# Shaping a minibinder against a 4Fe-4S ferredoxin

The target was a 4Fe-4S ferredoxin, a member of a family of small electron carriers.

Target sequence: MKEYKGVPREKIPWYPRVDYDKCVGCRQCFEFCGNNVYEWDDENNHPVVRNPNNCVINCIACAKICPQEAISFPSKEKIEEVVKQLKGE

Starting binder, 92 residues: GLSKNVLRKMRRMKRRAKKKVVRYMKKDPFMSKREARRADRVMDKMPYSQVMALLIGGQVMAGEMDDLPEEVKENHIRNYYRVARKIKRAIN

This is the structural model for those sequences.
Amino acid sequence: MKEYKGVPREKIPWYPRVDYDKCVGCRQCFEFCGNNVYEWDDENNHPVVRNPNNCVINCIACAKICPQEAISFPSKEKIEEVVKQLKGE
Amino acid sequence: GLSKNVLRKMRRMKRRAKKKVVRYMKKDPFMSKREARRADRVMDKMPYSQVMALLIGGQVMAGEMDDLPEEVKENHIRNYYRVARKIKRAIN
Repeated sequence: MKEYKGVPREKIPWYPRVDYDKCVGCRQCFEFCGNNVYEWDDENNHPVVRNPNNCVINCIACAKICPQEAISFPSKEKIEEVVKQLKGE
Repeated sequence: GLSKNVLRKMRRMKRRAKKKVVRYMKKDPFMSKREARRADRVMDKMPYSQVMALLIGGQVMAGEMDDLPEEVKENHIRNYYRVARKIKRAIN
């Protein structure tokens, strides 16, 4: 995804946030994501959001499959506000 | 290793996903009724992430997902058929 609604993708803060207190190291988010958003930290046994801008706007699939509900995203309303502000610039 | 509680939750989530996926497969011309019935046993042996790819793609095709960009929908559908073809090969 290069742009979203006319705004460069990299200017839009849509990507997963991982709560490491809830994460149990099951690797499912890392194995599921086909966009290489995650890399695996073997030392700490949790995912790292290495390539946040590879995440596709409005995709929440990794959050849906996490057995520990450790993954969250910004609200759609917040993202649309950011997009509107950037288009007015 | 994962704790017994985490493994039990993942097994429960996988079981629930399989039931929905079988329903999606029965409505999809790509799978015969025989193939859809037998897919359950094949999914028992599949990794959690592959069963979830079937679930997510199935939900997109059934119109059960939120408003997603077309590119995102197409990607999930592509992943669904990638895994569904593996199941088809395992049955036949």

The site on the target combined nonpolar residues (V24, F32, V56, I65, P67) with polar ones (Q28, N35, N58) and the acidic E31. All structures and binding outcomes here were computed, and none was backed by experiment. Each mutant was made from the working design, the best up to that point, and compared with it.

## 1. E71V

Binder E71, in helix 4, only grazed target M1. Per the model, E71V probably left recognition of the target intact. Valine made no lasting contact, so little seemed at stake here, and the starting design stayed.

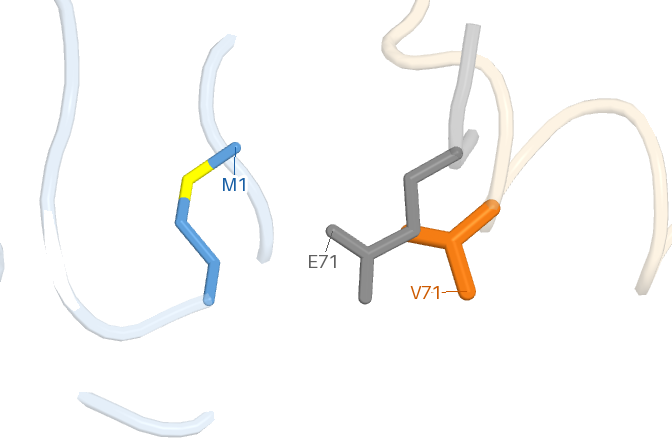
E71V near target M1, with the old side chain gray, the new one orange and the target blue. Each close-up shows one of several predicted models, with close polar atoms joined by dashes; some don't hold up in repeat predictions, and the text doesn't count them.

## 2. S49A+P69D

Binder S49, in helix 3, lay against target F32 and hydrogen-bonded through its backbone to target Q28. Loop residue P69 rested on target M1. The mutant was predicted to bind tighter and became the working design.

A49 kept serine's contacts and added target E31, while D69 hydrogen-bonded to target N58. Binder N75 also gained a hydrogen bond to target N35. Alanine suits a helix beside an aromatic ring, and aspartate can accept a bond from an amide, so either substitution could have helped.

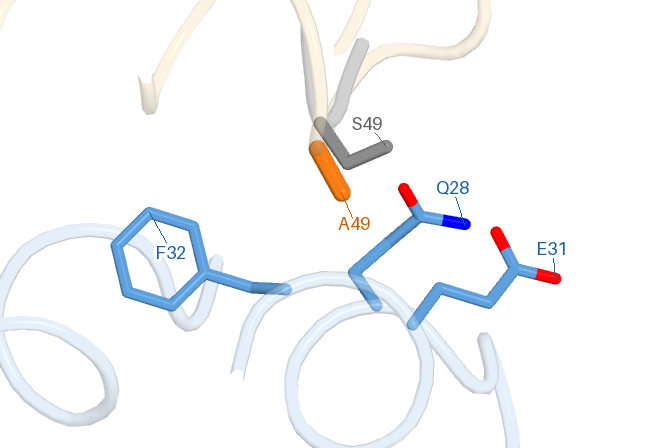
S49A beside target Q28, E31 and F32.

## 3. V72I

Binder V72, in helix 4, sat against target N58 and C59. Incorporating V72I reduced predicted affinity, so valine stayed. Isoleucine touched target V56 instead, and the hydrogen bonds from binder D69 and N75 disappeared. One extra methyl group apparently unsettled a close fit.

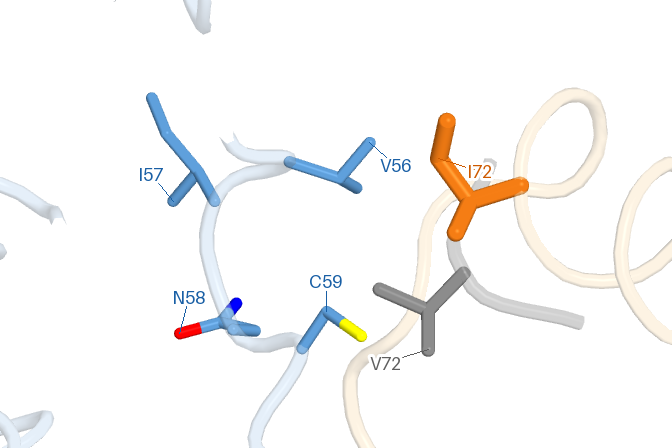
V72I beside target V56, I57, N58 and C59.

## 4. K9V+E71R

Binder K9, in helix 1, lay along target P67 and hydrogen-bonded to its backbone. E71 by now touched target V56 and formed a salt bridge with target K2. Against the working design, this mutant lost heavily on predicted affinity.

V9 still touched P67, but its side chain could donate no hydrogen bond, and R71 found no stable partner. Either lost polar contact could have been costly.

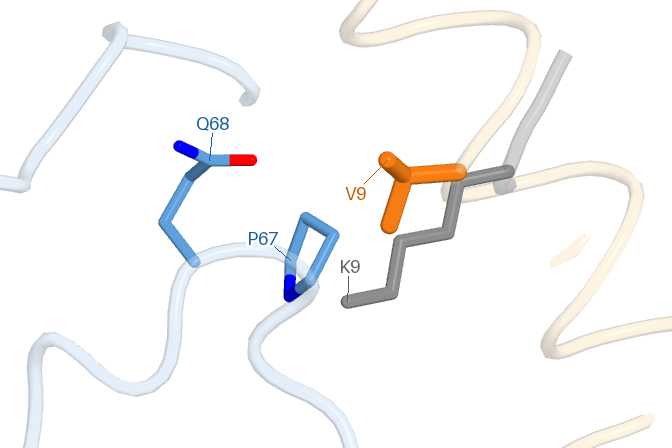
K9V beside target P67 and Q68.

## 5. M13F+Y48Q

Binder M13, in helix 1, touched target P67. Y48, in helix 3, lay against target Q28 and I65 and hydrogen-bonded to the I65 backbone. With both substitutions, the modelled hold was far looser. F13 only brushed I65, and Q48 scarcely reached either of tyrosine's partners. Losing the ring was a plausible cause, though M13F could have contributed.

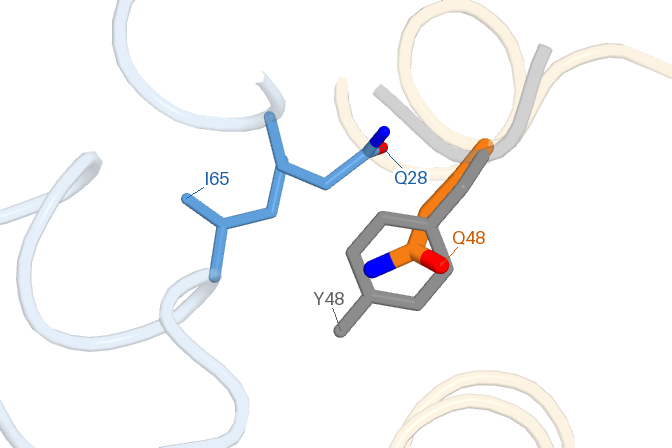
Y48Q beside target Q28 and I65.

## 6. Q50Y

Binder Q50, in helix 3, had no consistent contact with the target. Per the model, Q50Y probably enhanced recognition, and it was carried forward. Tyrosine settled against target E31, its broad ring presumably adding contact surface that glutamine had not supplied.

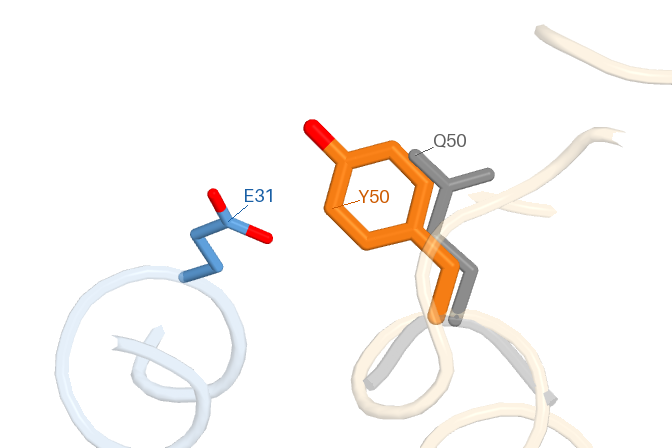
Q50Y beside target E31.

## 7. A49L+R82E

Binder A49 nestled against target Q28, E31 and F32, while R82, in helix 4, hydrogen-bonded to the F32 backbone. The mutant was predicted to bind more weakly than the working design.

Leucine reached target I65 but lost the backbone bond to Q28, and E82 made no lasting contact. Crowding at 49 was one possible cause, and another was that glutamate could not replace arginine as a hydrogen-bond donor.

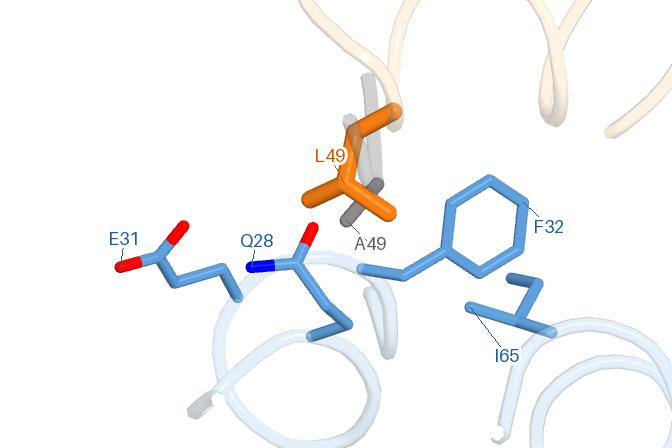
A49L among target Q28, E31, F32 and I65.

## 8. A49S

This substitution restored the binder's original serine where alanine met target Q28, E31 and F32. Incorporating it sharply reduced predicted affinity.

Serine kept the same partners, and only the packing of binder K9 against target P67 was lost, so the contacts did not explain so large a drop. A partly buried hydroxyl may have been unfavorable. The result suggested that alanine had contributed in mutant 2.

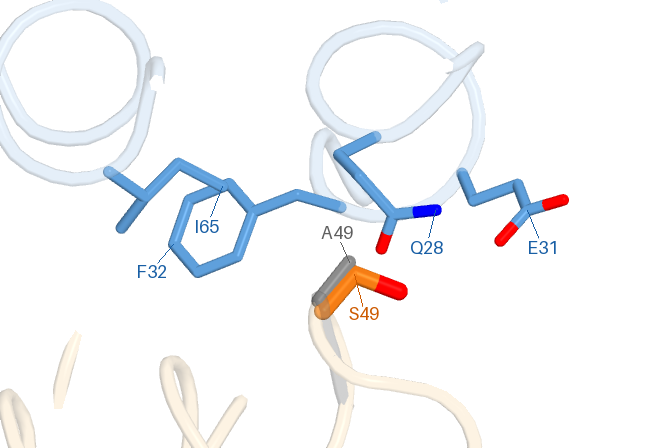
A49S among target Q28, E31, F32 and I65.

## 9. V72I+R78S

In binder helix 4, V72 contacted target N58 and C59, and R78 skimmed target N35. The mutant lost to the working design by a wide margin in computed affinity. I72 again shifted to target V56, S78 had no stable partner, and binder N75 let go of target N35 and V56. This echoed V72I alone, although the share due to R78S remained unclear.

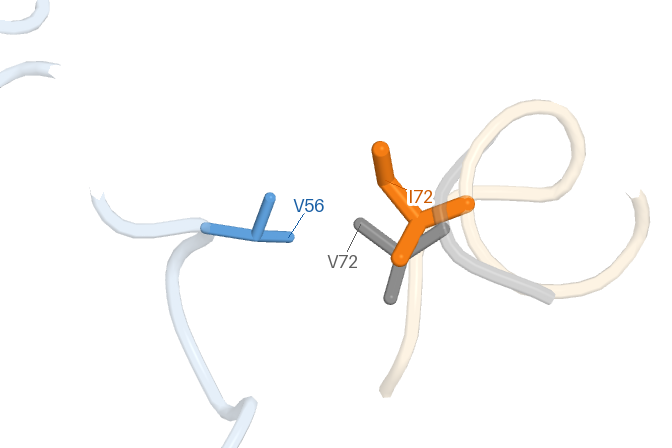
V72I near target V56, with the old binder laid onto the new pose.

## 10. A53E

Binder A53, in helix 3, rested on target F32. The predicted effect of A53E was a much looser hold. Glutamate still touched F32, but binder A49, V72 and N75 each lost a contact. A larger, charged side chain probably fitted poorly against the nonpolar ring.

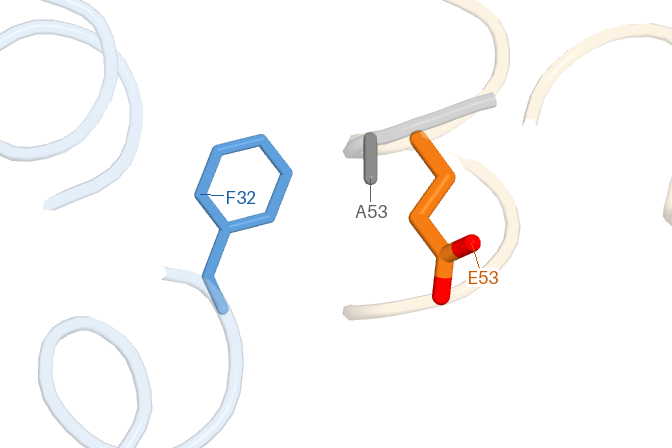
A53E beside target F32.

## 11. V72F

An aromatic ring replaced the binder valine that met target N58 and C59. Per the model, V72F probably impaired recognition severely. F72 touched target V56 and C59, and the hydrogen bonds from binder D69 and N75 were lost. As with isoleucine, added bulk seemed to displace neighboring polar contacts.

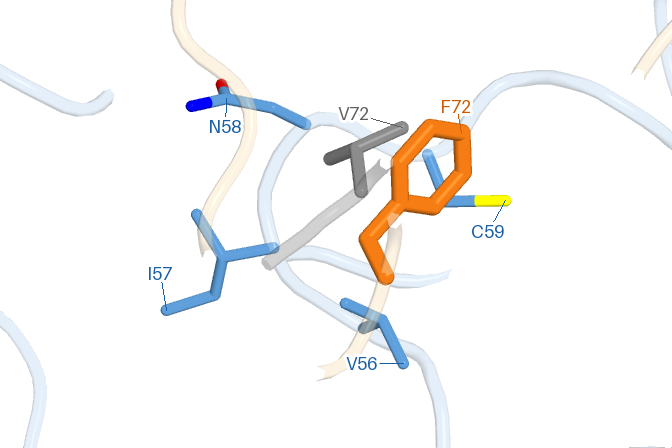
V72F beside target V56, I57, N58 and C59.

## 12. L2A+A49E

L2, in the binder's opening loop, covered target V24 and C26, while A49 met target Q28, E31 and F32. Compared with the working design, the mutant was expected to bind far more weakly. A2 fell out of contact, and E49 placed its negative charge near target E31. Lost packing and charge repulsion were both plausible causes.

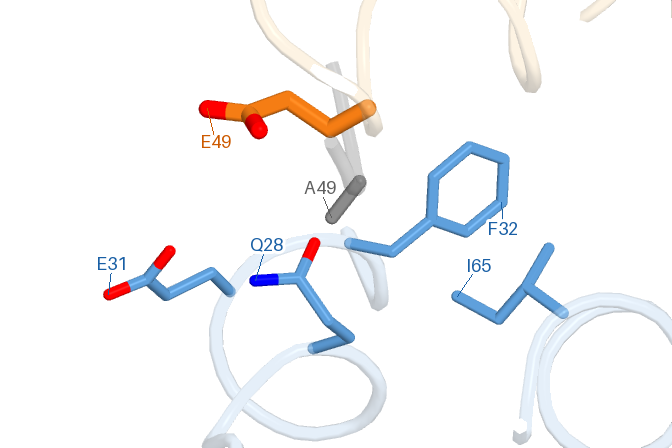
A49E among target Q28, E31, F32 and I65.

## 13. M52V+V72I

Binder M52, in helix 3, leaned on target I65, and V72 on target N58 and C59. Incorporating the pair greatly reduced modelled affinity.

V52 still reached I65, and I72 spread across target V56 through C59. However, binder Y48 lost its hydrogen bond to target I65, as did N75 to target N35. Broader packing apparently could not make up for those bonds.

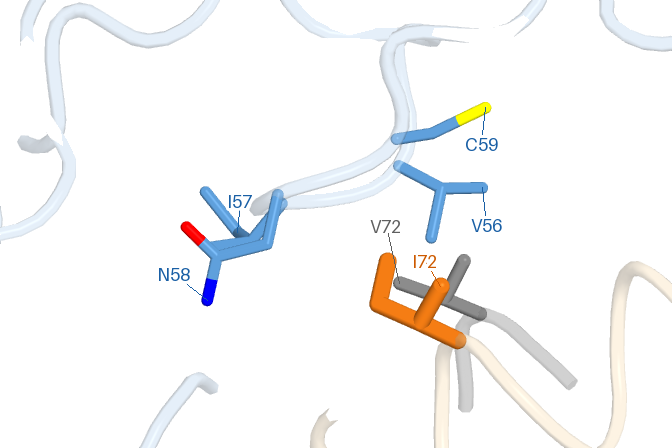
V72I beside target V56, I57, N58 and C59.

## 14. Y48F+R82H

Binder Y48 packed against and hydrogen-bonded to target Q28 and I65, and R82 bonded to the backbone of target F32. Against the working design, the mutant lost badly on predicted affinity. F48 retained only its packing with Q28, and H82 made no lasting contact. The tyrosine hydroxyl may have anchored the ring, but this pair alone could not separate the two losses.

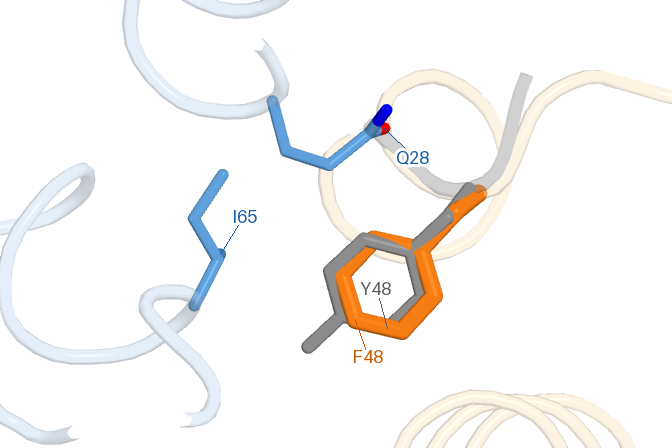
Y48F beside target Q28 and I65.

## 15. L2R+R82H

Binder L2 lay over target V24 and C26, and R82 bonded to the backbone of target F32. After both substitutions, the computed hold was about the same, and the working design stayed.

R2 kept contact with V24, perhaps through its aliphatic stem, and binder V6 gained target P67 and Q68. Since R82H was tolerated here, Y48F became the likelier cause of the previous drop.

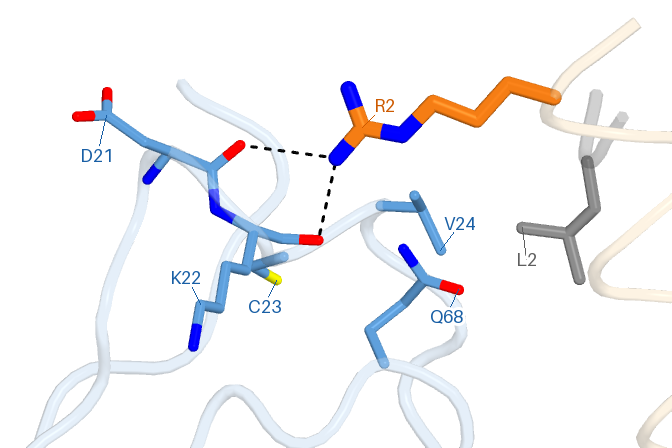
L2R near target D21, K22, C23, V24 and Q68, with the old binder laid onto the new pose.

## 16. P47S

Binder P47, in the loop before helix 3, made only glancing contact with target Q28 and E31. Per the model, P47S probably enhanced recognition, and it was kept. Serine hydrogen-bonded to E31, which proline, lacking a donor, could not do, and this likely explained the gain. Binder V6 also picked up target P67, and R82 reached target G34.

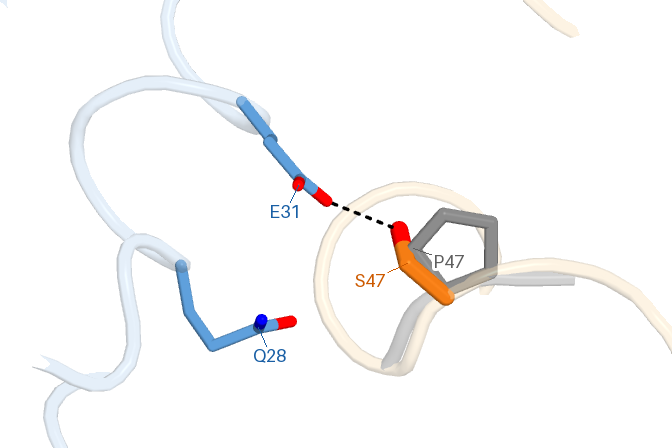
P47S beside target Q28 and E31.

## What the target asked of a binder

The best design carried P47S+S49A+Q50Y+P69D. It was predicted to bind far better than the start, with a confidently modelled interface.

Final sequence: GLSKNVLRKMRRMKRRAKKKVVRYMKKDPFMSKREARRADRVMDKMSYAYVMALLIGGQVMAGEMDDLDEEVKENHIRNYYRVARKIKRAIN

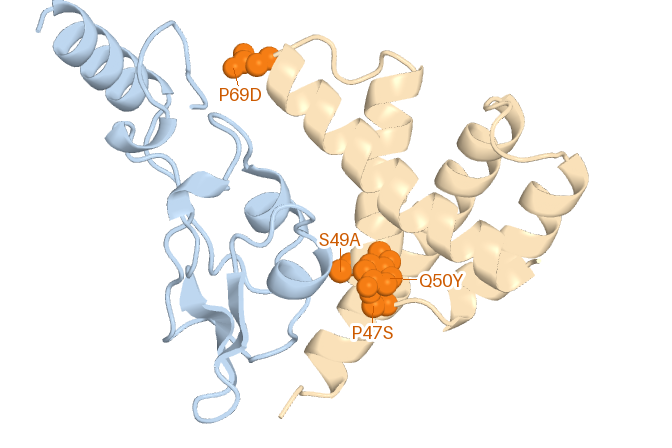
The final complex, with the target pale blue, the binder pale orange and the substituted side chains as orange spheres.

The predictions favored an interface centered on binder helix 3, facing target Q28, E31, F32 and I65. They favored tyrosine at 48 for both packing and hydrogen bonding, and small alanines at 49 and 53 against F32. Target E31 was best met by a hydrogen-bond donor at binder position 47 and an aromatic ring at 50.

On one flank, binder L2, V6, K9 and M10 covered target V24, C26 and P67, with the lysine supplying a hydrogen bond. On the other, the predictions favored a compact valine at 72, alongside the bonds from binder D69 to target N58 and from binder N75 to target N35.

They disfavored extra bulk at binder position 72, serine at 49 and glutamate at 53. On the less direct evidence of paired substitutions, they also argued against replacing Y48 or putting a large or acidic side chain at 49.